Engineer: The target is the terminase from Pandoraea, possibly a single domain of it: MTHIAHLEISPRQTGKTHRLMLAAMRHAGDGQPTVFVSSLARHLRPQLQRHGIVTIRDGNAEVPETHRAADAVWFYDEFDWIEGVQVREGAYYATTARYLRSAEDLFEGDDILARLLRANGWRCEKHFMNDPPVYRYMAADFRRATDPDAFRCLVLGEYLK

The starting design is a 68-residue minibinder: GSRELVSEATEALKLNDSKMFNEVIKKLEDLEKKEKDPEIKRIIKIEISILKDFGEGLNQYRKRKSNQ

The two are predicted to dock like this:
């Protein structure tokens, strides 16, 4: 049974990437080979590289031999929006859901979000922006402007129909 | 103020009009540069950040839906 170190499914703009980066820097500081996967790799790499963290755009990119070891710690930022995501022992995962899943898909489906939820005992963290008046009136605007399912994923952090 | 421009940018997202959206974002960026009050300047920066992020999320959502 694969141990999931962290599974978070949250709205956009709630600090997911920052939380993953802090954890990655802790593991790297402890001397562990650390791989950070994010579509923002070009933006994030200068900071993460200073800590010896290999930063790649998706899970299919090559990593140095030192980071292919079994004790390497993997971080998947926005995993529902990138390719090559694997369920790995002790890895960290955070995303905004890309779409809403049916209950059948969550229980029996092969998509990465369903697989991670099952592997993690149906537990995940969810974080909202803490007390942000700006976010509140902008969320109200977005509710009127977006497809209902898009709003539920992007603004409410939902993943189940 | 900036809230009116936020509304305009949100309307551009509703219309899926990236040209209009980018023009309004530019206006917000100019407003932020001219703003002297640090707290208001910070609020405008947050507004721009949220708009760009949600706009990108919506763009990717729409692309996925159109490919189904």

Analyst: Every structure and binding outcome here is a computational prediction, not a measurement.

Engineer: How does the binder with Val6→Tyr/Gln60→Phe stack up against its parent, the starting design?

Analyst: Far behind in predicted binding. In the parent, Val6 on the first helix rests against the target's Met138, and Gln60 on the third against the target's Trp81. The candidate has no reliable pose. Either aromatic ring might crowd its site, but their effects can't be separated.

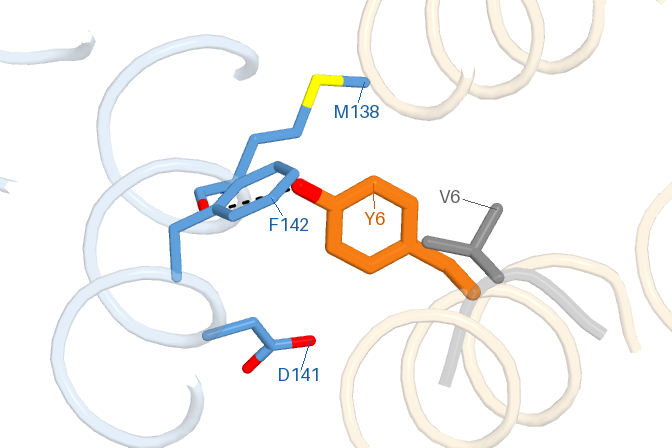
Val6→Tyr beside Met138, Asp141 and Phe142, with the old side chain gray, the new one orange and target residues blue. Dashes in these pictures mark polar contacts in a single prediction; the description keeps to bonds found in a majority of the models.

Engineer: Is Arg64→Leu/Lys65→Tyr a stronger binder than the parent?

Analyst: No, it is predicted to be weaker. Late in the third helix, Arg64 lies against the target's Tyr99, whereas leucine meets the target's Arg98 instead. Lys65 forms a salt bridge with the target's Asp147, and tyrosine finds no lasting partner. Losing that charge pair plausibly contributes.

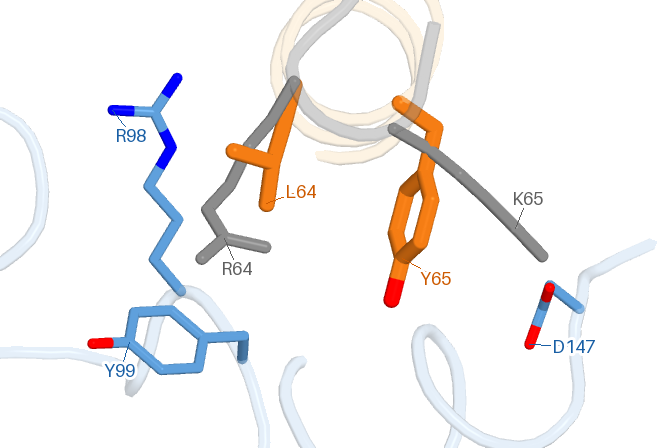
Arg64→Leu/Lys65→Tyr near the target's Arg98, Tyr99 and Asp147.

Engineer: Would you rate Ser7→Met/Ser49→Tyr positive, negative or null for affinity?

Analyst: Strongly negative, by prediction. Binder residue 7 only grazes the target's Asp141 either way. Ser49 hydrogen-bonds to the target's Gln13, while tyrosine merely leans on it. The binder's Asp53 picks up a hydrogen bond to Gln13, and its Ile50 loses contact there. A small polar residue may suit position 49, though these shifts hardly explain so large a drop.

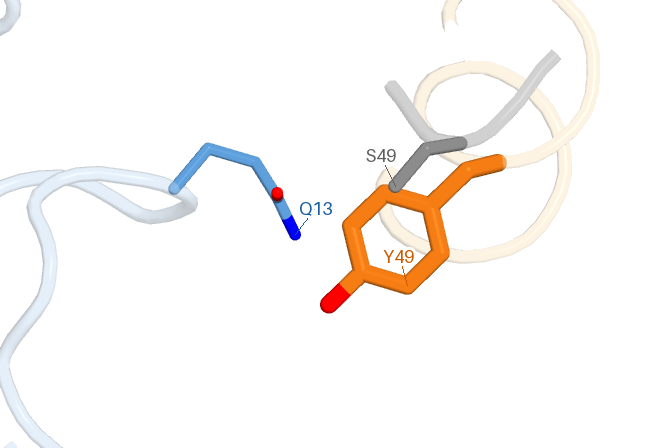
Ser49→Tyr next to the target's Gln13.

Engineer: Where does Arg3→Ala/Val6→Ile stand against the parent?

Analyst: Behind it, as modelled. Arg3 lies along the target's Tyr137, which alanine is probably too short to reach. Isoleucine trades Val6's packing against the target's Met138 for glancing contacts with Tyr137, Met138 and Asp141. The binder's Ile50 also loses the target's Gln13. The first helix seems less snugly seated.

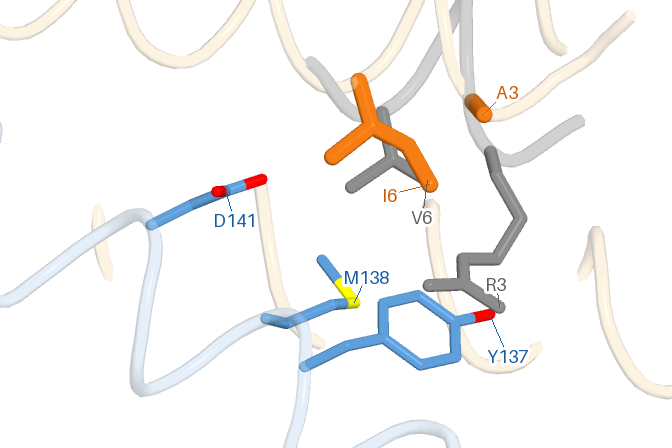
Arg3→Ala/Val6→Ile facing the target's Tyr137, Met138 and Asp141.

Engineer: Does Lys14→Leu/Arg62→Met bind more strongly?

Analyst: No, it is expected to be much weaker. The parent's Lys14 sits against the target's Ala145, which Arg62 just brushes. No dependable pose emerges for the candidate. Removing two positive charges near the target's Asp141 and Asp147 could matter, but the contacts don't establish a cause.

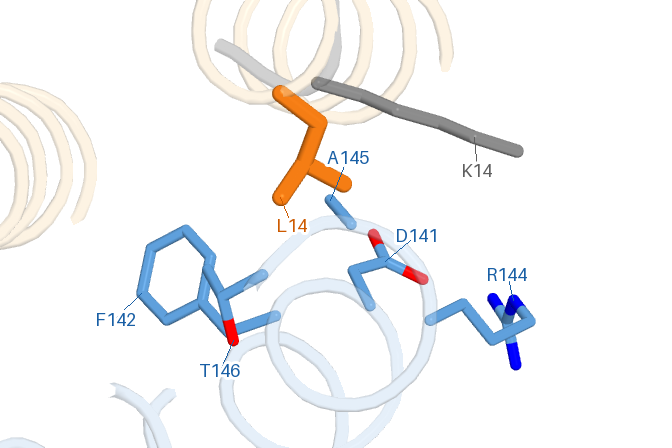
Lys14→Leu overlaid on the parent's pose, near the target's Asp141, Arg144 and Ala145.

Engineer: Positive, negative or null for Leu51→Tyr/Tyr61→Gln?

Analyst: Heavily negative for computed affinity. Leu51 nestles against the target's hydrophobic Met138 and Phe142, and Tyr61 covers the target's Asp147 and Ala150. The candidate's placement is uncertain. Tyrosine may be too bulky and polar at 51, while glutamine gives up a broad ring at 61.

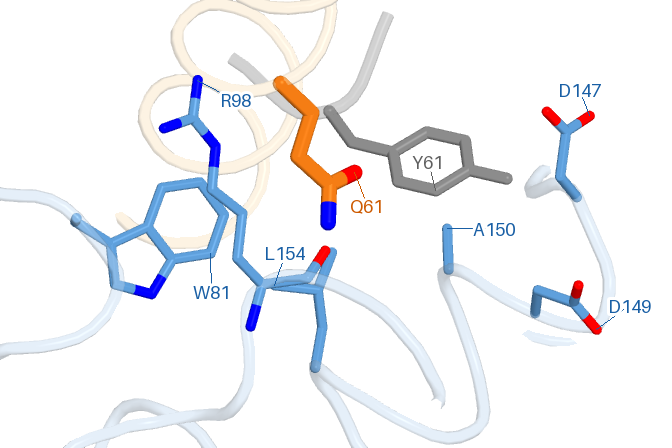
Tyr61→Gln overlaid on the parent's pose, near the target's Asp147, Asp149 and Ala150.

Engineer: How does Glu47→Asp/Gly57→Glu compare?

Analyst: It is predicted to trail badly. Glu47 hydrogen-bonds to the target's Tyr137 and lies against Met138, while Gly57 skims the target's Arg12, Trp81 and Leu154. The candidate has no trustworthy pose. Aspartate may fall short of Tyr137, and glutamate may not fit where glycine allows a close approach.

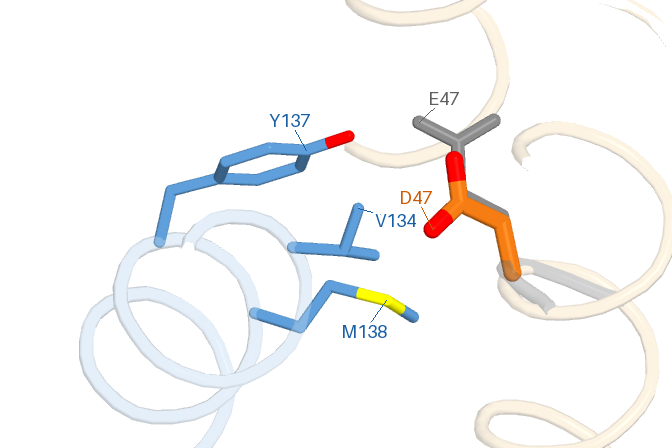
Glu47→Asp overlaid on the parent's pose, beside the target's Val134, Tyr137 and Met138.

Engineer: Is Arg3→Glu/Tyr61→His stronger than the parent?

Analyst: No, weaker in the prediction. Glutamate keeps Arg3's contact with the target's Tyr137, which the binder's Val6 now reaches too. Histidine retains Tyr61's packing on the target's Asp147 and Ala150, adding contact with Asp149 and a hydrogen bond to Asp147. Those gains leave the decline unexplained.

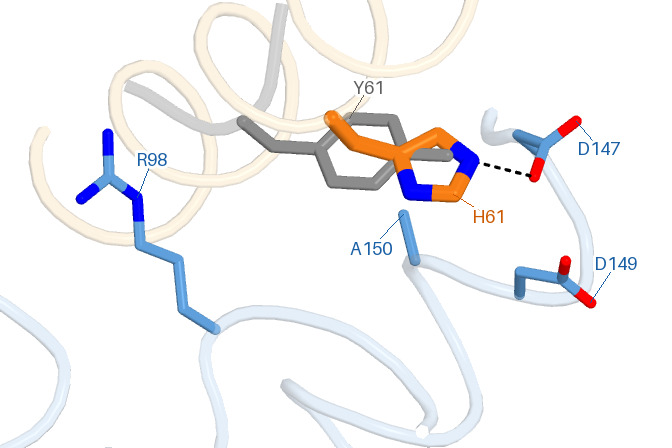
Tyr61→His beside the target's Asp147, Asp149 and Ala150.

Engineer: How would you rate Glu47→Asp/Ile50→Phe for affinity?

Analyst: Sharply negative, the prediction says. The parent's Ile50 sits among the target's Gln13, Tyr135, Met138 and Phe142, a helical turn from Glu47 and its bond to the target's Tyr137. The candidate finds no convincing pose. Aspartate at 47 appears in a second poor candidate, which makes it suspect, though it is never alone.

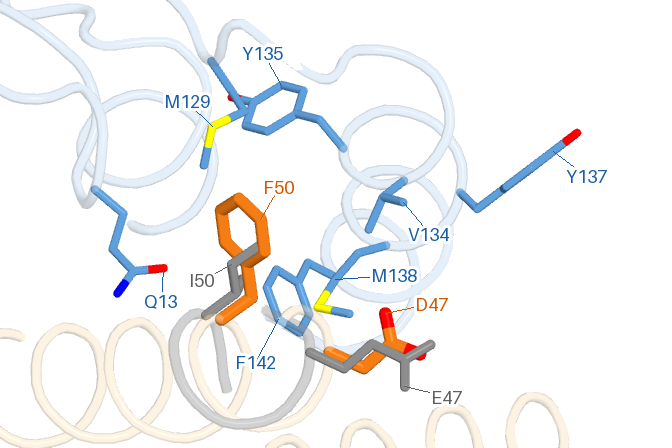
Glu47→Asp/Ile50→Phe near the target's Tyr135, Tyr137, Met138 and Phe142.

Engineer: How does Ile50→Lys/Tyr61→Phe stack up?

Analyst: Far behind in modelled binding, with no reliable pose. Lysine would bring a charge into Ile50's largely hydrophobic site, where shedding water is costly. Phenylalanine keeps the ring that meets the target's Asp147 and Ala150 but drops the hydroxyl. Lysine is the likelier problem, on chemistry alone.

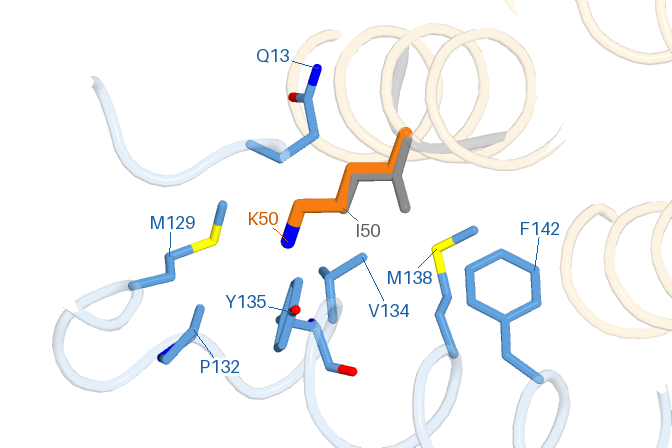
Ile50→Lys overlaid on the parent's pose, among the target's Gln13, Tyr135, Met138 and Phe142.

Engineer: Is Asp53→Arg/Arg64→Tyr a stronger binder?

Analyst: Yes, it is predicted to be stronger, and it becomes the parent. Arginine keeps Asp53's backbone hydrogen bond with the target's Arg12 and its packing against Arg12 and Gln13. It replaces a salt bridge with like charges side by side, but the binder's Glu56 now pairs with Arg12, perhaps compensating.

Tyr64 lies against both Arg98 and Tyr99 of the target, where Arg64 met only Tyr99. A flat ring plausibly suits those neighbors. The binder's Gln60 gains packing and a backbone hydrogen bond with Arg98, while its Ile50 loses the target's Gln13. Neither replacement can take sole credit.

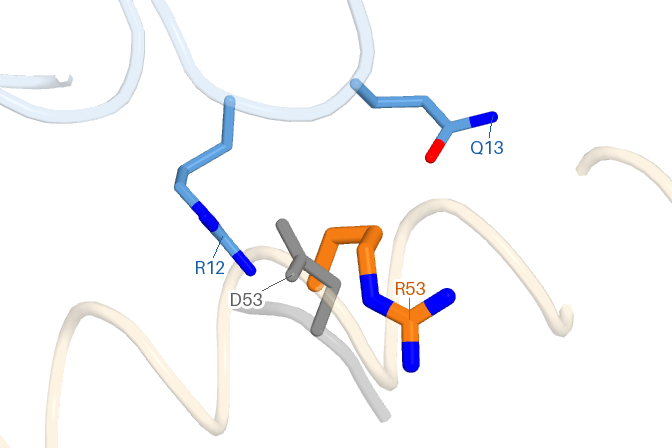
Asp53→Arg beside the target's Arg12 and Gln13.

Engineer: On that parent, is Ile50→Phe/Gln60→Tyr positive, negative or null?

Analyst: Very negative for predicted affinity. Ile50 here contacts just the target's Met138, and phenylalanine adds Met129, Tyr135 and Phe142. But Tyr60 keeps only the target's Trp81, losing Gln60's packing and hydrogen bond with Arg98, and the binder's Tyr64 loses Arg98 too. That may outweigh the extra packing, including gains by the binder's Glu47 and Phe54.

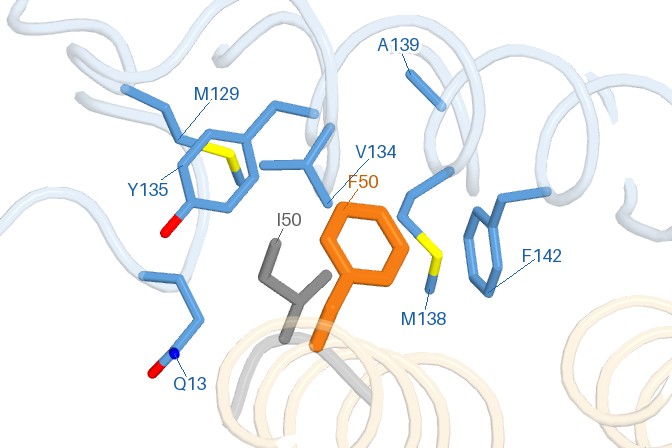
Ile50→Phe among the target's Met129, Tyr135, Met138 and Phe142.

Engineer: Where does Glu56→Tyr/Gln60→Glu land relative to the parent?

Analyst: Far behind, as computed. Tyrosine gives up Glu56's salt bridge and scarcely reaches the target's Arg12. Glu60 keeps the target's Trp81 but loses Arg98, despite their opposite charges. The binder's Arg53 and Phe54 stop packing against Arg12, though both gain contacts elsewhere, and its Tyr64 leaves Arg98. Loosening around both target arginines probably explains the drop.

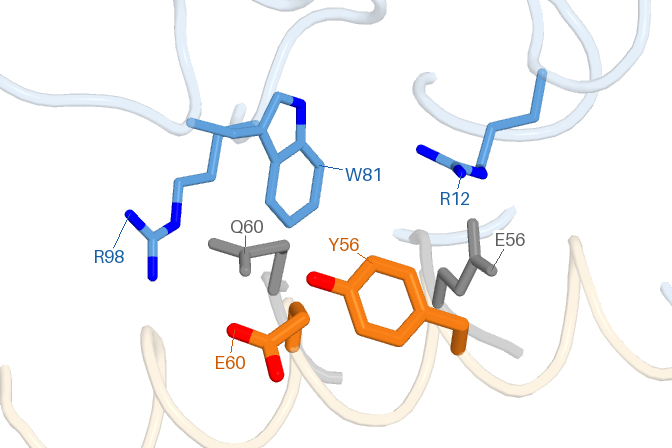
Glu56→Tyr/Gln60→Glu near the target's Arg12, Trp81 and Arg98.

Engineer: Does Ile50→Tyr/Tyr64→Trp bind more strongly than the parent?

Analyst: Yes, by prediction, so both replacements carry forward into a new parent. Tyr50 reaches the target's Gln13, Tyr135, Met138 and Phe142, where Ile50 held only Met138. Its ring may fill the hydrophobic site while its hydroxyl suits the polar rim. Trp64 keeps the target's Arg98 and Tyr99 with a broader ring. The binder's Phe54 trades the target's Arg12 for Thr146 and Leu154. The gain belongs to the pair, and since the Phe50 candidates carried other changes, the hydroxyl's value is unproven.

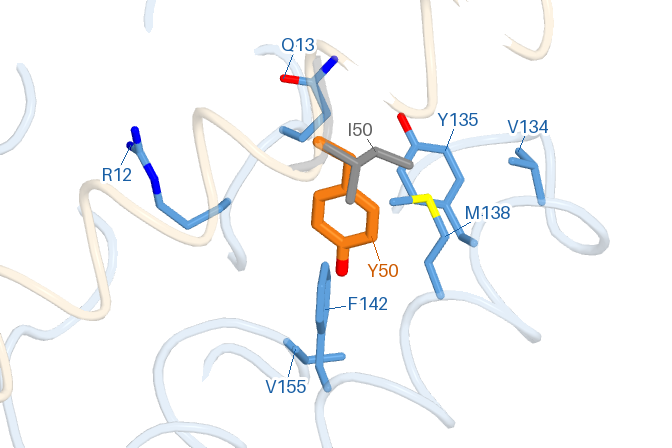
Ile50→Tyr among the target's Gln13, Tyr135, Met138 and Phe142.

Engineer: What is your rating of Ile46→Lys/Leu51→Met?

Analyst: Strongly negative for expected affinity. Ile46 rests on the target's Val134 and Tyr135, and Leu51 on the target's Met138 and Phe142. The candidate's pose is unresolved. Lysine puts a charge against a nonpolar surface, and flexible methionine may fit less well than leucine.

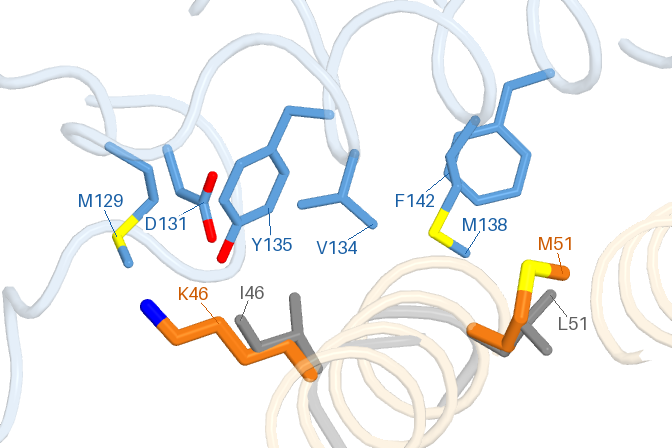
Ile46→Lys/Leu51→Met overlaid on the parent's pose, near the target's Val134, Tyr135, Met138 and Phe142.

Engineer: How does Ser49→Phe/Gln60→Tyr stack up against the parent?

Analyst: Far behind in predicted binding, with no dependable pose. Phenylalanine can't reproduce Ser49's hydrogen bond to the target's Gln13, and tyrosine removes the amide of Gln60, which touches the target's Trp81 and hydrogen-bonds to Arg98. Every candidate with a ring at either position fares poorly, suggesting that these polar contacts matter.

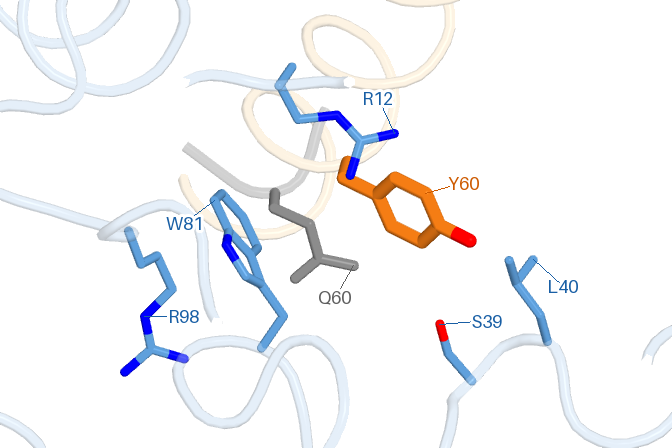
Gln60→Tyr near the target's Arg12, Trp81 and Arg98.

Engineer: Which design comes out best overall?

Analyst: The one with Ile50→Tyr/Asp53→Arg/Arg64→Trp relative to the start. It has a confidently modelled interface and is predicted to bind far better than the starting design: GSRELVSEATEALKLNDSKMFNEVIKKLEDLEKKEKDPEIKRIIKIEISYLKRFGEGLNQYRKWKSNQ

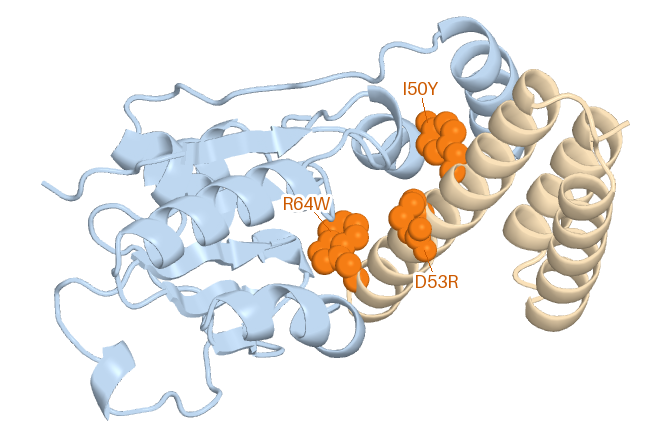
The final complex, with the target pale blue, the binder pale orange and side chains that differ from the start as orange spheres.

Engineer: What does this target want from a binder?

Analyst: The predictions favor a hydrophobic center on the binder's third helix: Ile46, Tyr50, Leu51 and Phe54 against the target's Val134, Tyr135, Met138 and Phe142. Further along, they favor a large aromatic at 64 against the target's Arg98 and Tyr99, and tyrosine at 61 over its Asp147 and Ala150.

Around these, they favor polar partners: Glu47 for the target's Tyr137, Ser49 for its Gln13, Gln60 for its Arg98 and Lys65 for its Asp147. Arg53 is accommodated beside the target's Arg12 with Glu56 supplying the salt bridge. On the first helix, Arg3, Val6, Thr10 and Lys14 line the target from Tyr137 to Ala145.

They disfavor lysine at binder positions 46 and 50, rings at 49 and 60, shortening Glu47 and crowding Gly57. Since every replacement comes paired with another, these preferences are inferences, and added contacts alone don't guarantee better predicted binding.